Interviewer: The target is the shufflon-specific DNA recombinase from Enterobacterales: MPSPRIRKMSLSRALDKYLKTVSVHKKGHQQEFYRSNVIKRYPIALRNMDEITTVDIATYRDVRLAEINPRTGKPITGNTVRLELALLSSLFNIARVEWGTCRTNPVELVRKPKVSSGRDRRLTSQKKSPFYIPRKKSDVVCHFPSCP

The starting minibinder is: GMSAYEREERAIAADLLEHFREVTGDEKTYRELSRELEAGTAKPDYIIDGLLEAMDEFELRQAAQ

Modelled complex:
């Protein structure tokens, strides 16, 4: 039962609109552009943004925190994931208030990774994330970055 | 041949690498990653991830001062 009416928009398209209309006026625009490209690698980006739940956001967070960059052998930091969530939160707020493409901001209630200014308290030495699969472009099965 | 997607990701990585140098002044990391990008020894996606993380860590340290 959707009430009010909601315009359908994938998270990927929402990121593009945000970059062109909101982020372009910010000092952090370049970082947000690259950070958006990272987010677009994940299945959540193909989802209609009104259908993305708090659980979906928490899952994304956990997948990212479990990733190890094969080039460096180091896990993704909590600060990096926190910034990805901050971008998503800003996007969902604008989409809800100004675009009518979602009813809620699902990021608001998600626990954010701890940011350490001195000592790292996160678990390190994680195995490679099962969600990060090198993708083929424009596959007929059509899963952005998750298609094998 | 390199796919169109890979060419775009390579271009994005190169652009981000220049931005990284401007923001951080880290010439050593710039030269190392530039070499890896040119040699094709690392996937551009992983280079992008590493650069964003390094910039995020740099800004976090600046804010803590």

Designer: Every structure and effect here comes from comparing computer predictions, with nothing measured.

Interviewer: Suppose the binder acquires E36L in helix 2. Which way would binding move?

Designer: Downward, the prediction says. E36 forms a salt bridge with target R71, which leucine cannot do, and the mutant has no reliable placement. We keep the starting design as the parent.

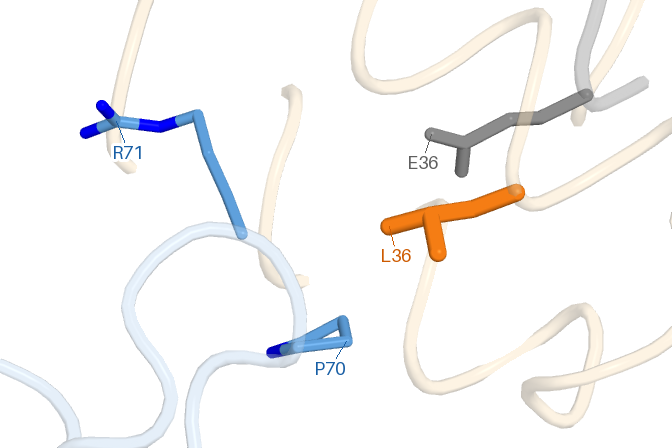
E36L near target P70 and R71, with the old side chain gray, the new one orange and target residues blue. In every panel, a dashed line is a polar contact in that particular model; the text follows the consensus of the predictions, so the two can differ.

Interviewer: Does the E36K mutant hold on more tightly?

Designer: Seemingly not; its predicted grip loosens, and its position is again uncertain. Lysine may repel target R71, but since neutral leucine also loses, the missing salt bridge is the likelier shared cause. E36 stays.

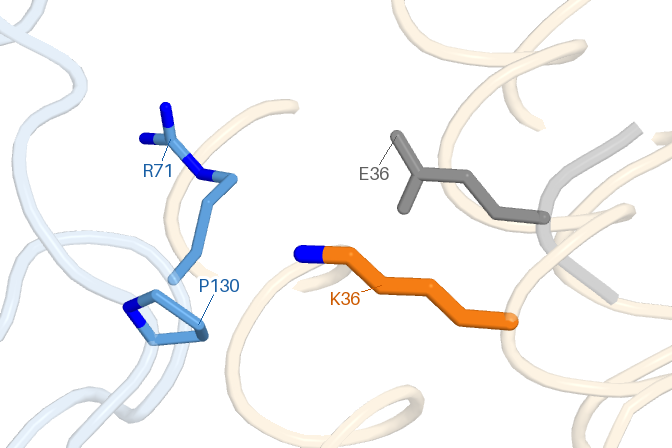
E36K with target R71 and P130.

Interviewer: What does D45N, in helix 3, do to binding?

Designer: Predicted binding becomes much stronger. Both residues lie against target R41 and hydrogen-bond there, aspartate through a backbone contact. Removing a negative charge beside arginine is a surprising way to gain, and the binder also shifts, so these contacts don't fully explain it. This becomes the parent.

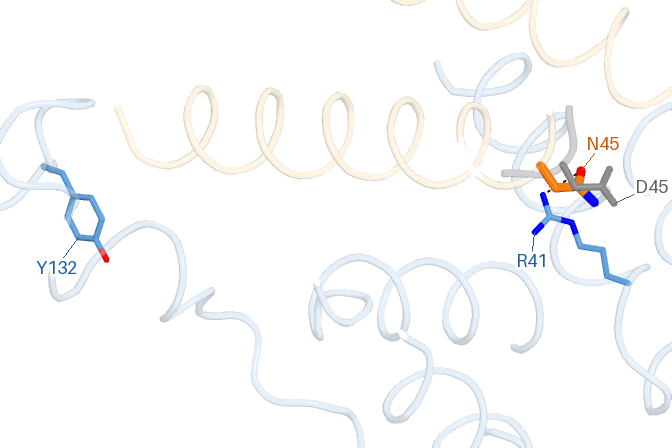
D45N with target R41 and Y132.

Interviewer: Would L52Y bind more weakly than the parent, or more strongly?

Designer: Far more weakly, by prediction. L52, in helix 3, nestles against target Y34 and R35. With tyrosine, no dependable arrangement emerges, perhaps because the ring crowds that space. Leucine remains.

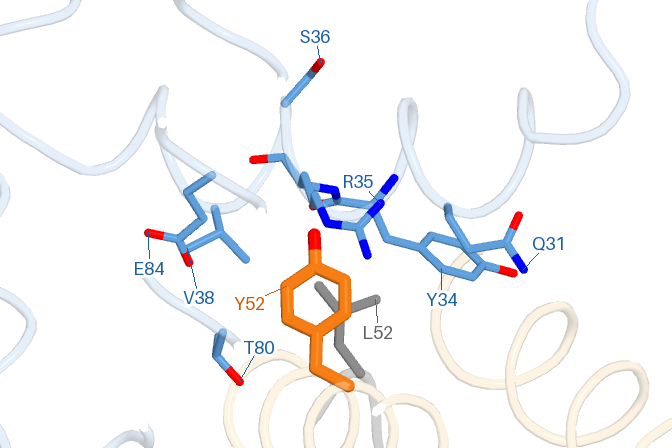
L52Y amid target Q31, Y34, R35, V38 and T80.

Interviewer: True or false: N45D with L60H binds less tightly than the parent.

Designer: True, much less tightly in the prediction, with no trustworthy placement. The mutant undoes the helpful replacement beside target R41 and puts polar histidine where leucine touches target N79 and V115. I can't apportion the blame, and neither is kept.

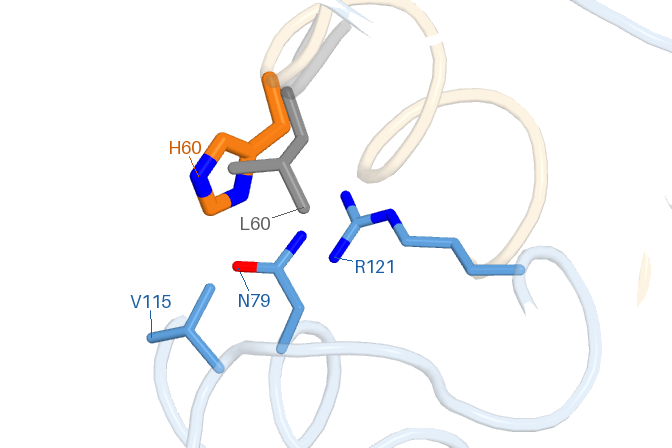
L60H near target N79, V115 and R121, with the mutant overlaid on the earlier pose.

Interviewer: Could you check whether E32Q with D49S gives the target a stronger partner?

Designer: No, a computed equivalent. Binder E32 trades its salt bridge with target R71 for glutamine's hydrogen bond to the target's P70 backbone. Position 49 trades a salt bridge with target R41 for serine's hydrogen bond to target R64. The binder shifts and its E9 pairs with R41, possibly compensating. The parent stands.

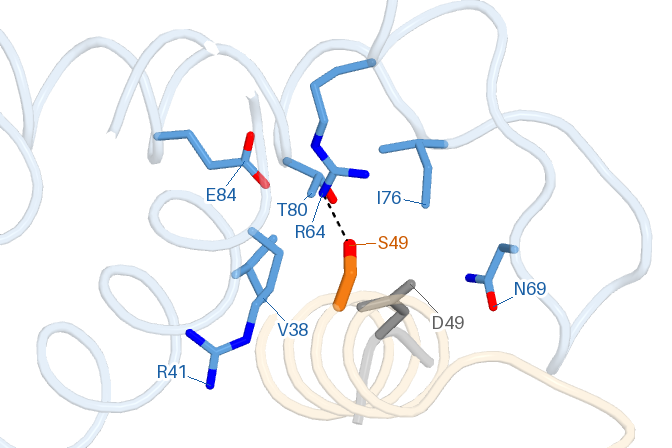
D49S with target V38, R41, R64 and N69.

Interviewer: If the parent gains E57H, where does binding go?

Designer: Sharply downward, in the model. This helix 3 glutamate hydrogen-bonds to target T77, whereas histidine finds no lasting contact. The binder moves, and its M55 and L60 lose touch with target Q31 and V115, suggesting that E57 helps seat the helix. We retain it.

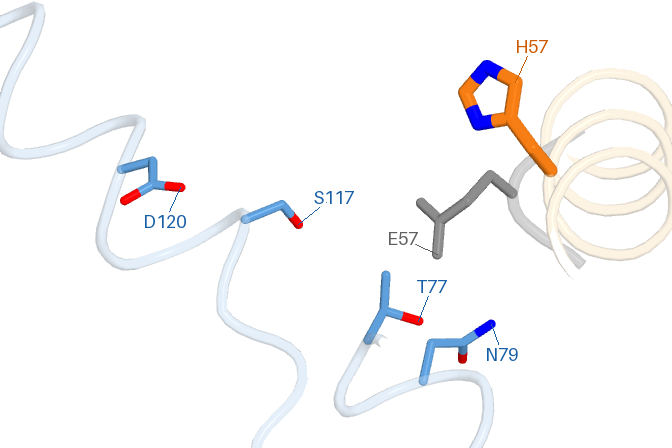
E57H with target T77, N79, S117 and D120.

Interviewer: Does L16M, in helix 1, grip more tightly?

Designer: Seemingly yes, its predicted grip is tighter. Both side chains rest on target Y34, but flexible methionine may fit the ring better. Binder M55 now joins it there as I12, D15 and L52 withdraw, and D15 hydrogen-bonds to target Q30. M16 is carried forward.

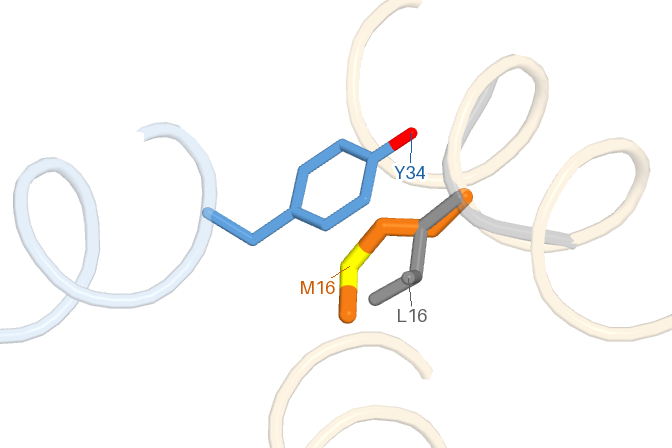
L16M beside target Y34.

Interviewer: What is the consequence of Y46K, in helix 3?

Designer: Modelled binding becomes far weaker. Tyrosine lies against target P70, with a backbone hydrogen bond to target N69; lysine keeps only the P70 contact. As the binder shifts, its E36 loses the bridge to target R71 and its N45 the bond to target R41. Y46 stays.

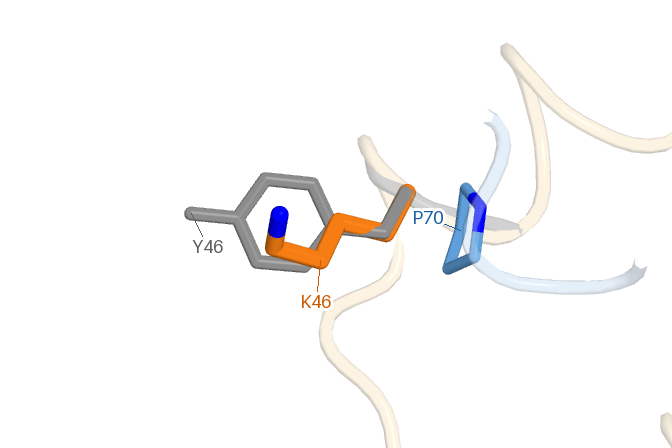
Y46K beside target P70, with the old binder overlaid on the new pose.

Interviewer: Would A64L be weaker or stronger?

Designer: Probably neither; the predictions are roughly equal. Neither residue makes sustained contact with the target from this end of helix 3, so the added bulk apparently goes unused. The parent is unchanged.

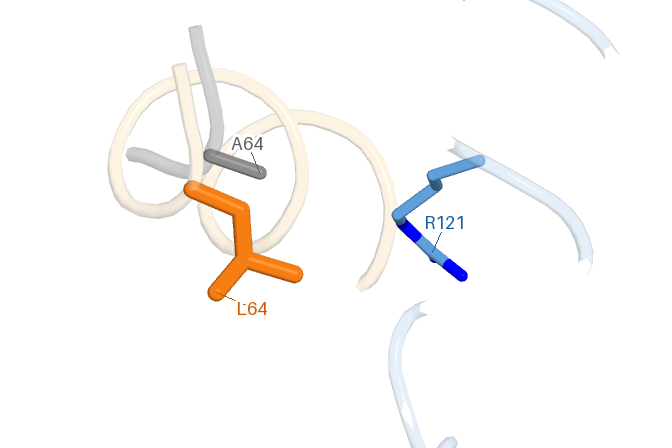
A64L near target R121, with the old binder overlaid on the new pose.

Interviewer: True or false: Y46K with E59K binds less tightly.

Designer: True, far less tightly, as computed. K46 only grazes target P70, and position 59 just brushes target Q31 with either residue. The binder shifts and its E36 and N45 links vanish, as with Y46K alone, which could account for the drop. Both are discarded.

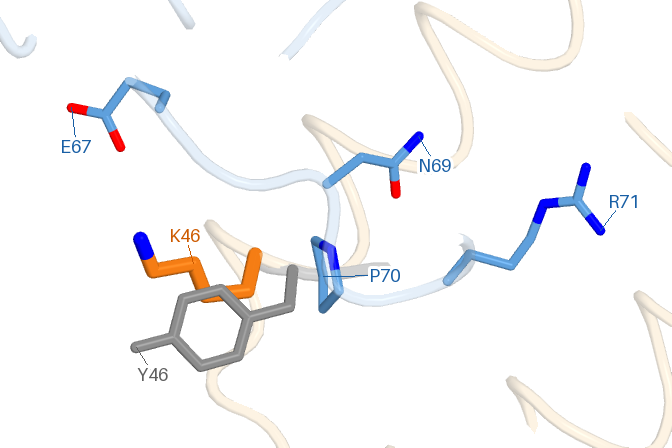
Y46K with target E67, N69, P70 and R71.

Interviewer: Does I48W give the target a stronger partner?

Designer: No, a much weaker one is predicted. This helix 3 isoleucine only skims target V38 and R41. Tryptophan leaves the binder without a convincing placement, so light contact need not mean spare room. I48 remains.

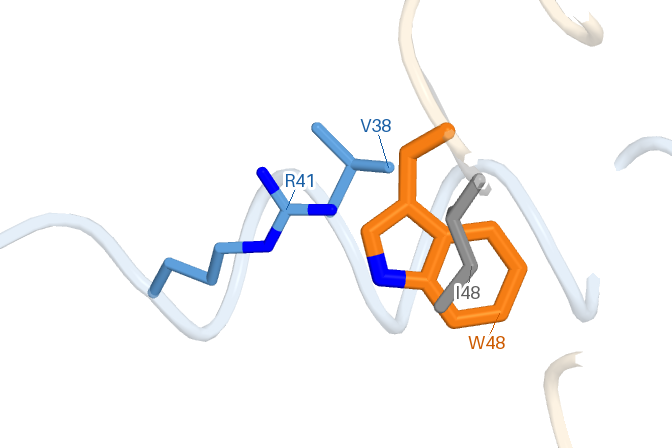
I48W near target V38 and R41, with the mutant overlaid on the earlier pose.

Interviewer: Imagine the parent with D49E. Which direction does binding take?

Designer: Steeply downward, according to the model. The longer acid touches target V38 and bridges to target R64 instead of R41, but approaches the like charge of target E67. Binder N45 also loses its bond to R41. Since serine is tolerated alongside E32Q, misplaced charge may matter more than the lost bridge. D49 stays.

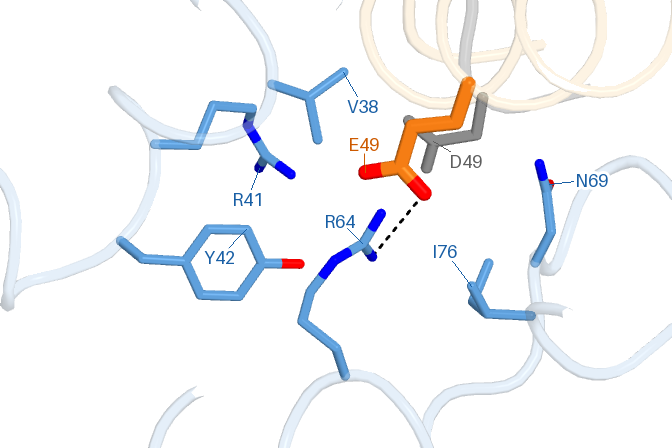
D49E with target V38, R41, R64 and N69.

Interviewer: Does G50T, also in helix 3, hold on more tightly?

Designer: Seemingly yes, the modelled hold tightens. Glycine hardly reaches target N69, while threonine hydrogen-bonds to it and leans on target R71, which binder E32 now bridges to as well. A small polar side chain appears to fill unused space. This is the new parent.

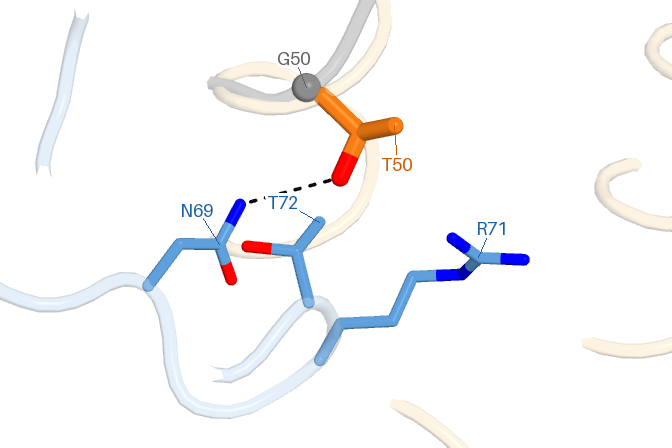
G50T with target N69, R71 and T72, the old binder overlaid on the new pose.

Interviewer: What follows from E9Q together with A39E?

Designer: Computed binding becomes stronger. In helix 1, E9 has no persistent partner, whereas glutamine's amide hydrogen-bonds to target N37. Position 39, in helix 2, makes no steady contact either way. The new bond is a plausible cause, but neither replacement appears alone. Both are kept.

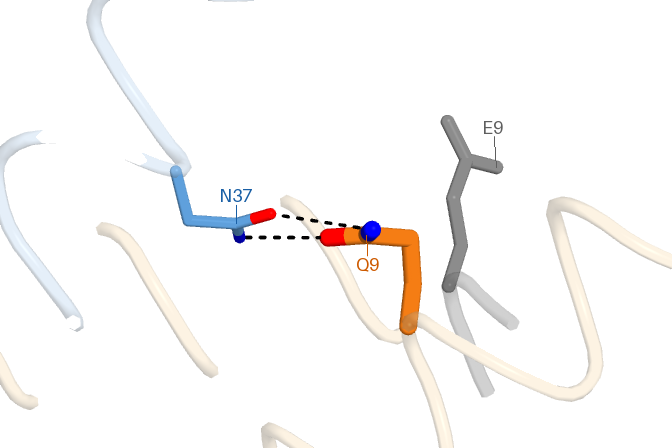
E9Q beside target N37.

Interviewer: Would Y46R with F58Y bind more weakly or more strongly?

Designer: Probably neither; predicted binding is about equal. Arginine keeps the target P70 contact but loses the backbone bond to target N69, and binder position 58 stays disengaged. The binder shifts, its T50 releasing N69 while its D15 and L52 settle against target Y34. The contacts don't clearly explain why this fares better than Y46K. The parent stays.

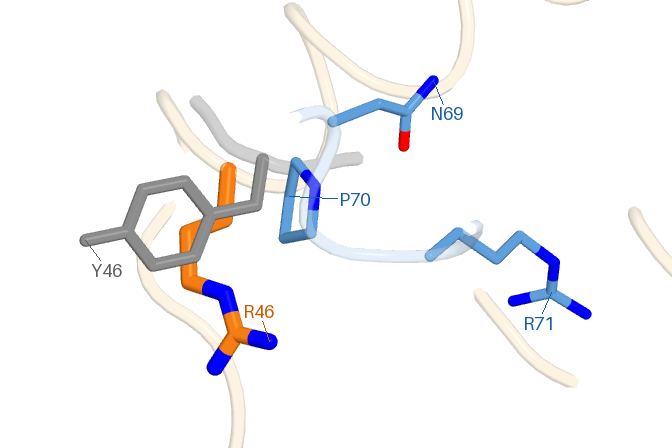
Y46R with target N69, P70 and R71.

Interviewer: Which design comes out best overall?

Designer: The one carrying E9Q, L16M, A39E, D45N and G50T, with a confidently modelled interface and far stronger predicted binding than the start: GMSAYEREQRAIAADMLEHFREVTGDEKTYRELSRELEEGTAKPNYIIDTLLEAMDEFELRQAAQ

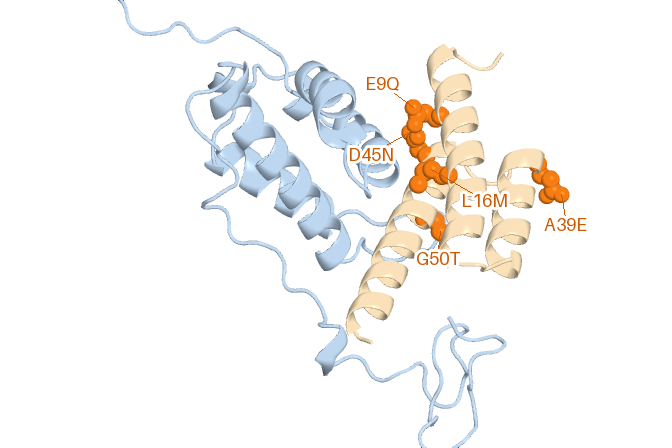
The final complex, with the target pale blue, the binder pale orange and side chains differing from the start as orange spheres.

Interviewer: What does this target want from a binder?

Designer: The predictions favor a helix 3 that mixes fitted packing with polar contacts: neutral N45 at target R41, Y46 against target P70, small polar T50 at target N69, and leucine at 52 against target R35 and T80. The acids E53, D56 and E57 engage the target's T77 to T80 stretch, with D56 also bridging to target R35, though only E57 is probed among them. Elsewhere, they favor methionine at 16 on target Y34, an acid at 36 for target R71, and possibly an amide at 9 for target N37.

They disfavor large aromatics at 48 and 52, lysine at 46, histidine at 57, leucine or lysine at 36, and lengthening the acid at 49 toward target E67.